Client: The target is a winged helix-turn-helix domain-containing protein from an unclassified Streptomyces, possibly just one domain of it. Its sequence is: MPTLPRLPRYLTTSIARRLNCSQADYVEIDRSQPHWPQVAAEVRRRIAAGTYRPGERLPGTVTLAAEFDVSQSTASRALASLRADGLVYVVSGRGYFAAEAPSSNESTGQSHD

The starting design, a 72-residue minibinder, is: SRREAIIRFAEQQVSDFASLFKEAKKNGDKETIELLKIDVHSNFYDKFPDASESEIKLFGETLEEKVKELLQ

Which site does it cover?

Consultant: A surface that includes the target's helical residues Thr61, Val62, Thr63, Gln72, Ser73, Ser76 and Arg83, a loop stretch from Arg57 to Gly60, and a strand-and-turn segment from Val90 to Tyr96. The binder's second helix makes most of the contacts, with help from its first. Every structure and outcome here reflects a computed view of the interface, with nothing measured in a laboratory.

Client: Each round is compared with the current lead, initially the starting design. What happens with arginine in place of the binder's Tyr45?

Consultant: It is predicted to weaken binding. Tyr45 lies against the target's Arg57 and Arg94 and hydrogen-bonds to the backbone of Gly93. The variant cannot be placed reliably, but a positive charge beside those arginines plausibly brings repulsion.

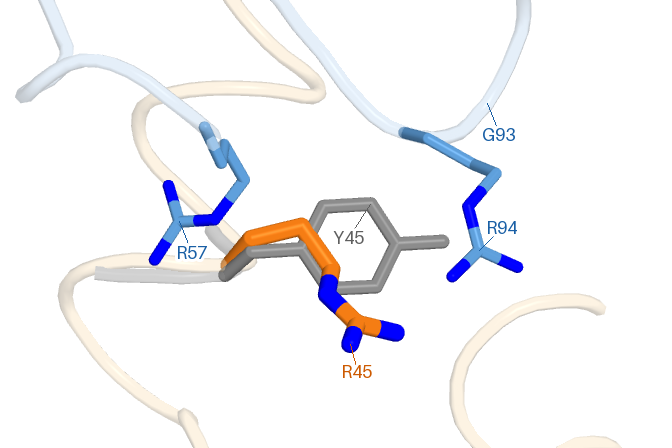
Arginine in place of Tyr45 near the target's Arg57, Gly93 and Arg94, with the old side chain gray, the new one orange and target residues blue. Only one of the repeated predictions is pictured each time, with dashes for its possible hydrogen bonds; some don't hold up in repeat predictions, and the text doesn't count them.

Client: And aspartate in place of the binder's Glu31?

Consultant: Predicted binding stays about the same. Glu31 forms a salt bridge with the target's Arg83, which the shorter aspartate does not maintain. Meanwhile, the backbone of binder Ser42 gains a hydrogen bond to target Arg57. The bridge may be dispensable, or its loss offset. The lead is unchanged.

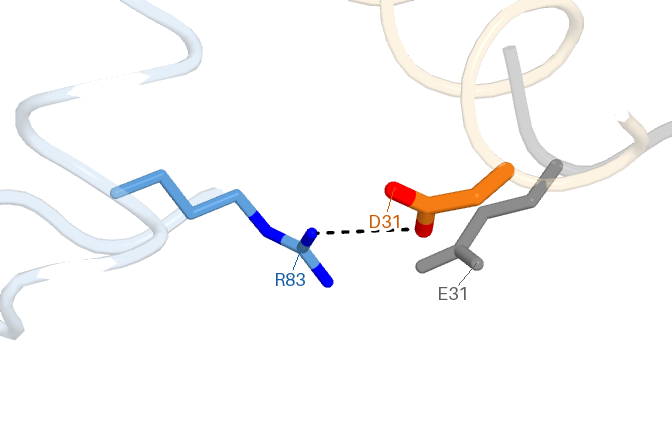
Aspartate in place of Glu31, with the target's Arg83.

Client: What about tyrosine in place of Asp16, together with phenylalanine in place of Leu35?

Consultant: The pair is predicted to weaken binding. Binder Asp16, in the first helix, grazes target Gln72, while Leu35, in the second, rests against target Arg83. Both substitutions add bulk, but the variant has no dependable modelled position, and this round cannot separate their effects.

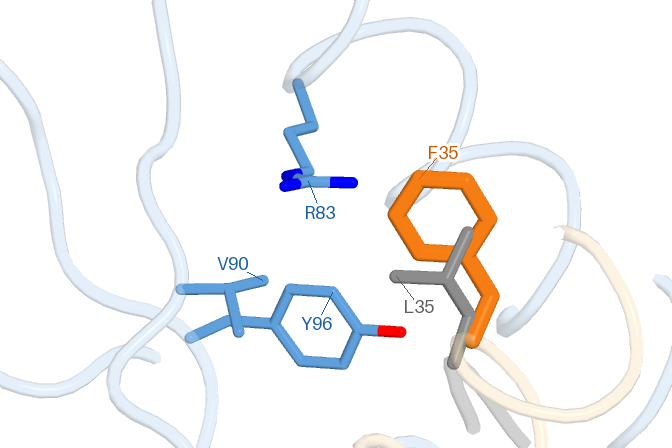
Phenylalanine in place of Leu35, with the target's Arg83, Val90 and Tyr96.

Client: How does tyrosine in place of Asp46 fare?

Consultant: This is predicted to weaken binding. The binder's Asp46 sits against target Pro59 and hydrogen-bonds to Thr63 and the backbone of Gly60. A compact carboxylate suits such closely spaced partners, and a large ring probably cannot reproduce that geometry, although the variant's placement is uncertain.

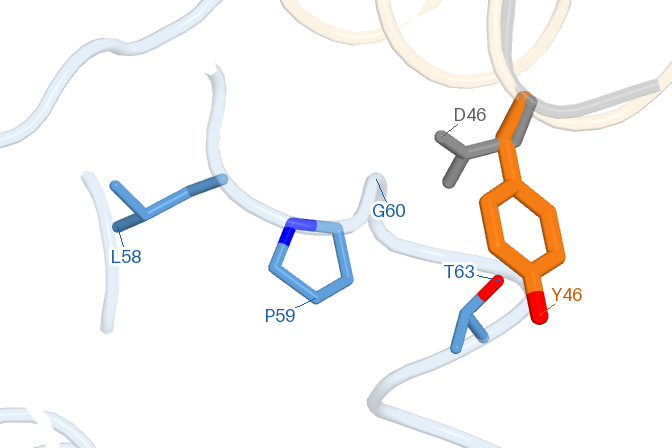
Tyrosine in place of Asp46, laid onto the earlier design's pose, with the target's Leu58, Pro59, Gly60 and Thr63.

Client: Suppose we take tyrosine in place of Asp16 on its own.

Consultant: Alone, it is predicted to weaken binding, again without a trustworthy arrangement of the complex. It could therefore account for the earlier pair's result, which leaves the effect at binder position 35 open. The aspartate's light contact with target Gln72 explains little, though a ring may be too large there.

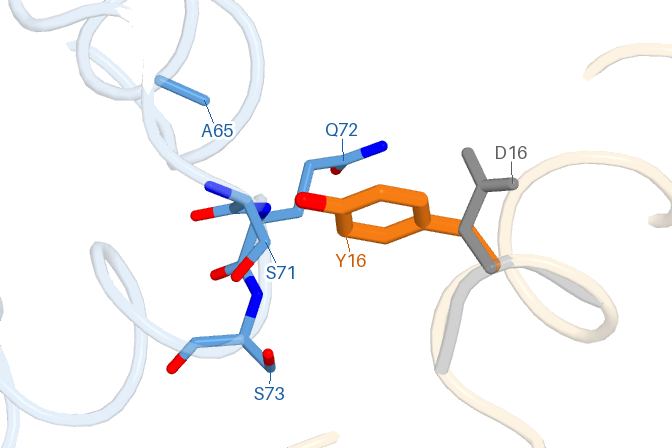
Tyrosine in place of Asp16, laid onto the earlier design's pose, with the target's Ala65, Ser71, Gln72 and Ser73.

Client: What does tyrosine in place of His41 do?

Consultant: It is predicted to strengthen binding greatly, and this variant becomes the current lead. Both rings, carried on the binder's second helix, lie against target Gly93. Glycine leaves its backbone exposed, and tyrosine may cover that surface better. Elsewhere, binder Ser42 gains a backbone hydrogen bond to target Arg57, while binder Asp39 loses its bond to target Tyr96. These contacts do not fully explain so large a gain.

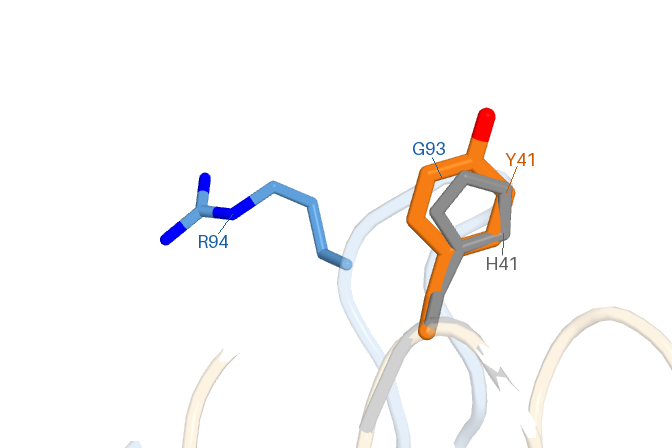
Tyrosine in place of His41, with the old binder laid onto the new pose beside the target's Gly93 and Arg94.

Client: From that lead, what about arginine in place of Glu65?

Consultant: Binding is predicted to be essentially unchanged, so the substitution is not kept. Position 65 is in the binder's third helix, and neither side chain makes lasting contact with the target, which probably explains why reversing the charge matters so little.

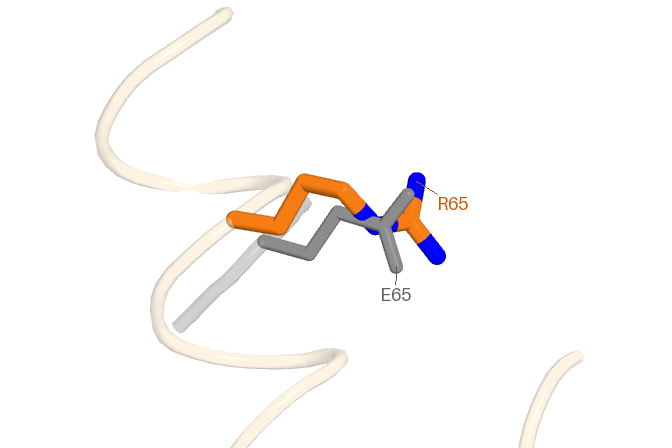
Arginine in place of Glu65, with no target residue close enough to be drawn.

Client: And tryptophan in place of Leu35, with glutamine in place of Pro49?

Consultant: Together they are predicted to weaken binding sharply. Binder Leu35 now nestles against target Arg83 and Val90, whereas Pro49 lies in a binder loop and does not consistently reach the target. No reliable complex emerges. Tryptophan could crowd the interface, or losing proline could loosen the loop; neither can be singled out.

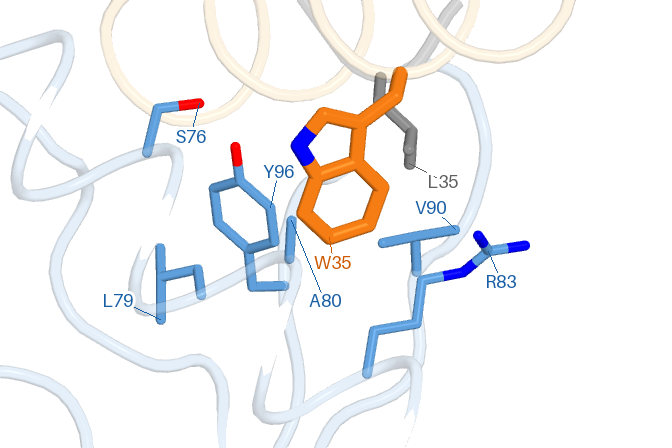
Tryptophan in place of Leu35, with the target's Ser76, Leu79, Ala80, Arg83, Val90 and Tyr96.

Client: What comes of tyrosine in place of Phe17?

Consultant: That is predicted to weaken binding severely. Phe17 extends from the binder's first helix to meet target Thr61 and Gln72. Tyrosine adds only a hydroxyl, yet the variant's docking becomes uncertain. The ring tip may have no spare room, or the hydroxyl may be buried without a partner.

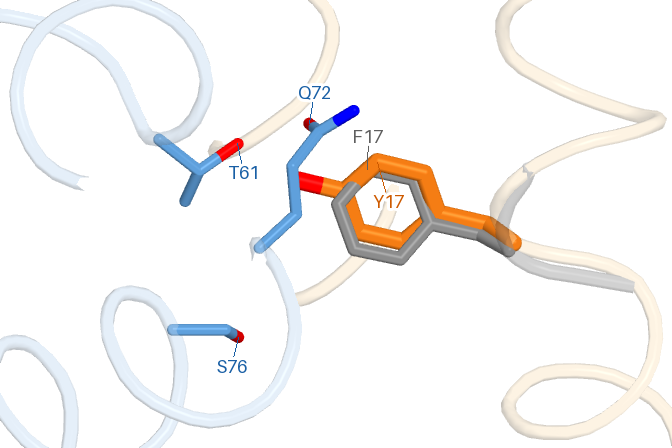
Tyrosine in place of Phe17, laid onto the earlier design's pose, with the target's Thr61, Gln72 and Ser76.

Client: How about tyrosine in place of Phe9?

Consultant: Here the added hydroxyl is predicted to strengthen binding, and it joins Tyr41 in the current lead. Phe9, also in the binder's first helix, has no persistent contact with the target, while tyrosine just brushes target Val62. The extra reach may help at the rim, where a hydroxyl can stay in water, but so light a contact is only a partial explanation.

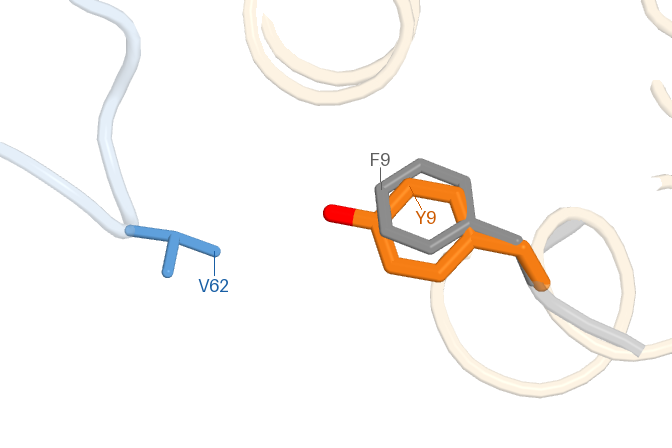
Tyrosine in place of Phe9, with the target's Val62.

Client: What about valine in place of Ile38 and glycine in place of Ser42?

Consultant: The combination is predicted to strengthen binding, and both substitutions enter the current lead. Binder Val38 keeps isoleucine's contacts with target Val90, Gly95 and Tyr96, but drops Ser92. Binder Gly42 retains the backbone hydrogen bond to target Arg57, and binder Tyr41 now also leans on target Arg94. Smaller residues may let the helix settle more snugly, though neither substitution can be credited alone.

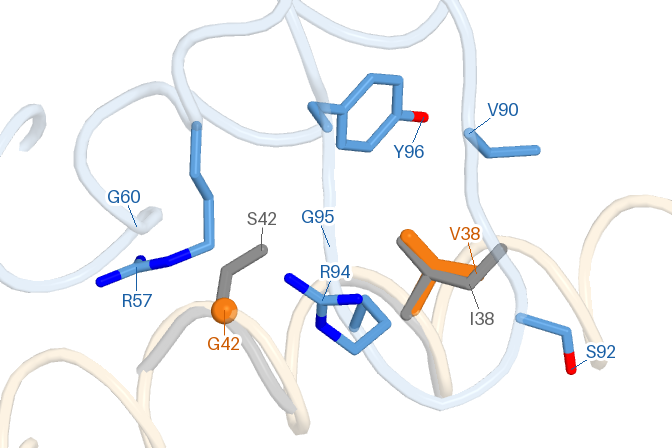
Valine in place of Ile38 and glycine in place of Ser42, with the target's Arg57, Gly60, Val90, Ser92, Arg94, Gly95 and Tyr96.

Client: On this lead, how does phenylalanine in place of Leu35 do by itself?

Consultant: It is predicted to weaken binding. The ring meets target Arg83 and Val90 as leucine does, but binder Glu31 loses its salt bridge to Arg83. Since aspartate at 31 gives up that bridge with little effect, a poorer fit of the larger, rigid side chain seems the likelier cause.

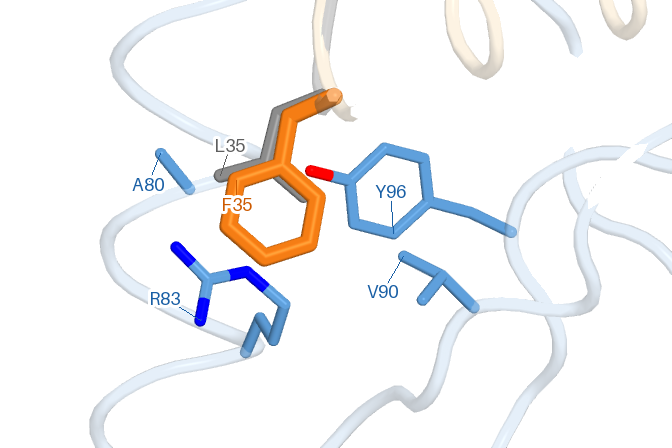
Phenylalanine in place of Leu35, with the target's Ala80, Arg83, Val90 and Tyr96.

Client: And glutamine in place of Glu31?

Consultant: The prediction shows no real change in binding, and the lead stands. Glutamine has glutamate's length without its charge, so the salt bridge to target Arg83 fades to a glancing contact. That bridge appears to contribute little, perhaps because water competes for both partners.

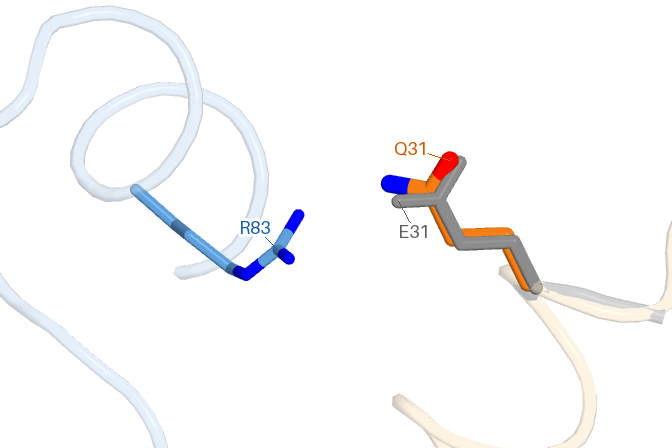
Glutamine in place of Glu31, with the target's Arg83.

Client: What follows from leucine in place of Gly42?

Consultant: It is predicted to weaken binding drastically. The binder's Gly42 hydrogen-bonds to target Arg57 through its backbone, which implies a close approach. The leucine variant finds no convincing position. Serine fits here in earlier leads, but a bulky, branched side chain probably holds the helix away.

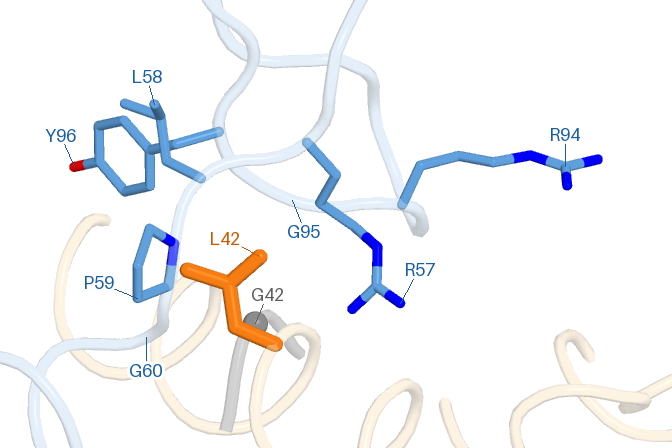
Leucine in place of Gly42, with the target's Arg57 to Gly60 and Arg94 to Tyr96.

Client: How about alanine in place of Tyr45?

Consultant: Predicted binding holds roughly level, and the lead keeps tyrosine. The ring's contact with target Arg94 and its hydrogen bond to the Gly93 backbone disappear, and alanine touches Arg57 instead. Binder Asp16 also loses a hydrogen bond to target Gln72, and binder Phe17 its contact with target Thr61. The ring thus seems optional, suggesting that the earlier arginine's problem is what it adds, such as positive charge.

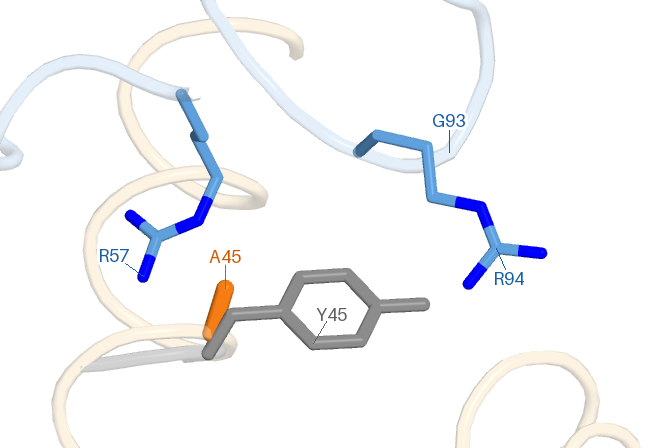
Alanine in place of Tyr45, with the target's Arg57, Gly93 and Arg94.

Client: Does aspartate in place of Glu31 behave differently on the current lead?

Consultant: No, binding is again predicted to stay much the same, and glutamate remains. The salt bridge to target Arg83 goes, this time with no new contact elsewhere, which supports the inference that it is dispensable.

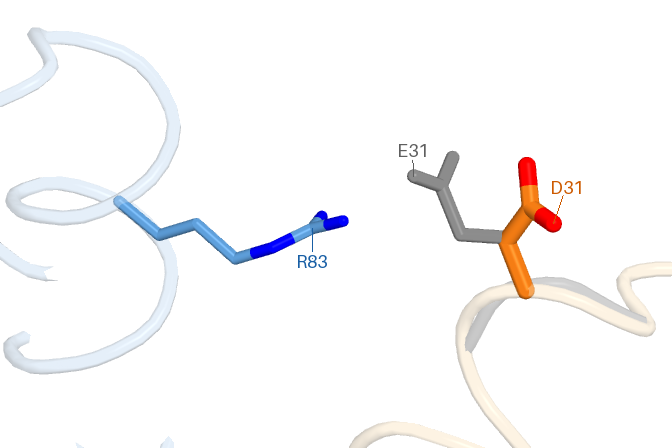
Aspartate in place of Glu31, beside the target's Arg83.

Client: What happens with leucine in place of Asn43?

Consultant: That substitution is predicted to weaken binding by a wide margin. Binder Asn43 fits against target Gly60 and Val62, and hydrogen-bonds to the backbones of Thr61 and Val62 and the side chains of Thr61 and Gln72. Leucine is similar in size but lacks the amide, and only skims target Thr63.

The binder shifts. Its Asp39 gains hydrogen bonds to target Thr61, its Phe17 trades target Thr61 and Gln72 for Val62, and its Asp16 lets go of Gln72. The asparagine's network appears to fix the binder's position.

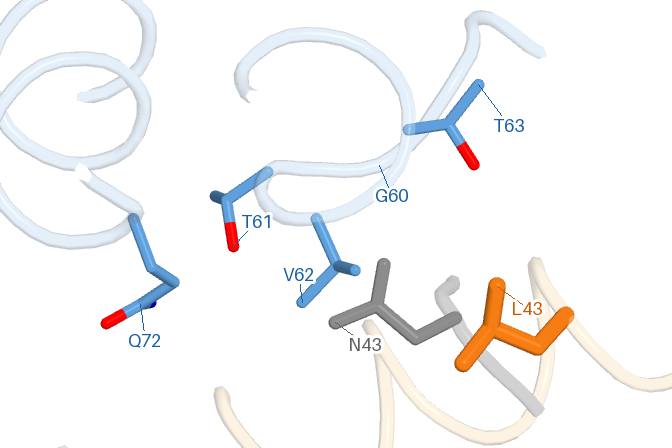
Leucine in place of Asn43, with the target's Gly60, Thr61, Val62, Thr63 and Gln72.

Client: And histidine in place of Leu20, with serine in place of Gly42?

Consultant: These are jointly predicted to weaken binding, so neither is kept. In the binder's first helix, His20 hydrogen-bonds to target Ser73, which leucine simply rests against. Binder Ser42 preserves the backbone bond to target Arg57, and Tyr45 gains contact with that arginine, but binder Tyr41 loses target Arg94. This reverses the contact gained when Val38 and Gly42 arrive, hinting that glycine helps seat Tyr41, although histidine could also be responsible for the outcome.

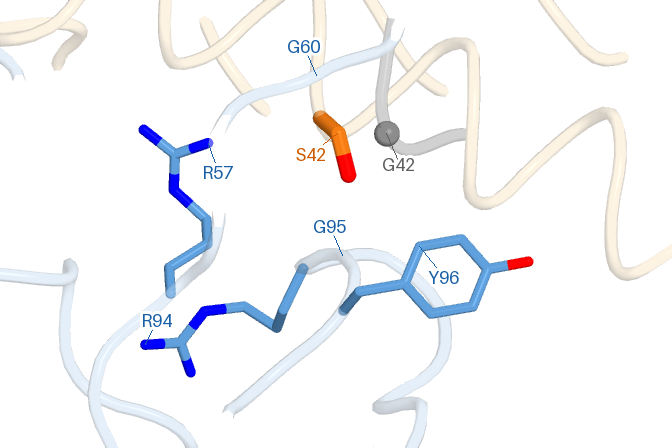
Serine in place of Gly42, with the target's Arg57, Gly60, Arg94, Gly95 and Tyr96.

Client: Which design is best overall?

Consultant: The one with tyrosine in place of Phe9, valine in place of Ile38, tyrosine in place of His41 and glycine in place of Ser42. Its interface is modelled with confidence, and it is predicted to bind far more strongly than the starting design. Its sequence is: SRREAIIRYAEQQVSDFASLFKEAKKNGDKETIELLKVDVYGNFYDKFPDASESEIKLFGETLEEKVKELLQ

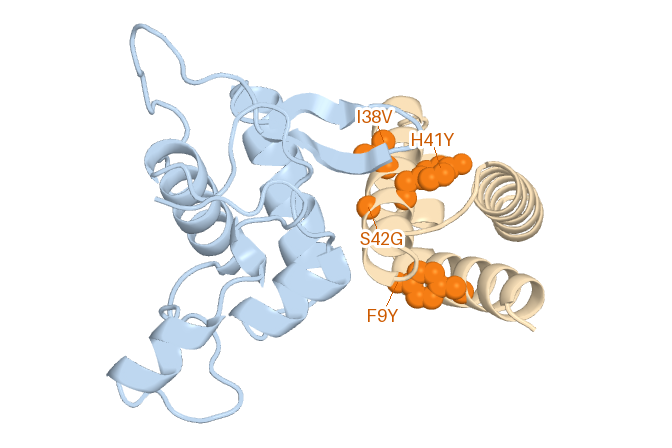
The whole final complex, with the target pale blue, the binder pale orange and the side chains that differ from the start shown as orange spheres.

Client: So what does this target want from a binder?

Consultant: The predictions favor a closely seated helix with compact polar anchors. These are binder Asn43, bonding to target Thr61, Val62 and Gln72, and binder Asp46, bonding to target Gly60 and Thr63 and forming a salt bridge with Arg57. Binder Asp39 also bonds to target Ser76, though no round varies it.

Around these, they favor the binder's Tyr41 over target Gly93 and Arg94, its small Val38 and Gly42 as a pair, and its moderately sized Leu35 against target Arg83 and Val90. On the binder's first helix, they favor Phe17 against target Thr61 and Gln72, and Tyr9 near target Val62. Binder positions 31 and 65 tolerate the substitutions tried, and 45 accepts alanine.

The predictions argue against leucine at binder positions 42 or 43, tyrosine at 16, 17 or 46, a large ring at 35, and a positive charge at 45 beside the target's arginines.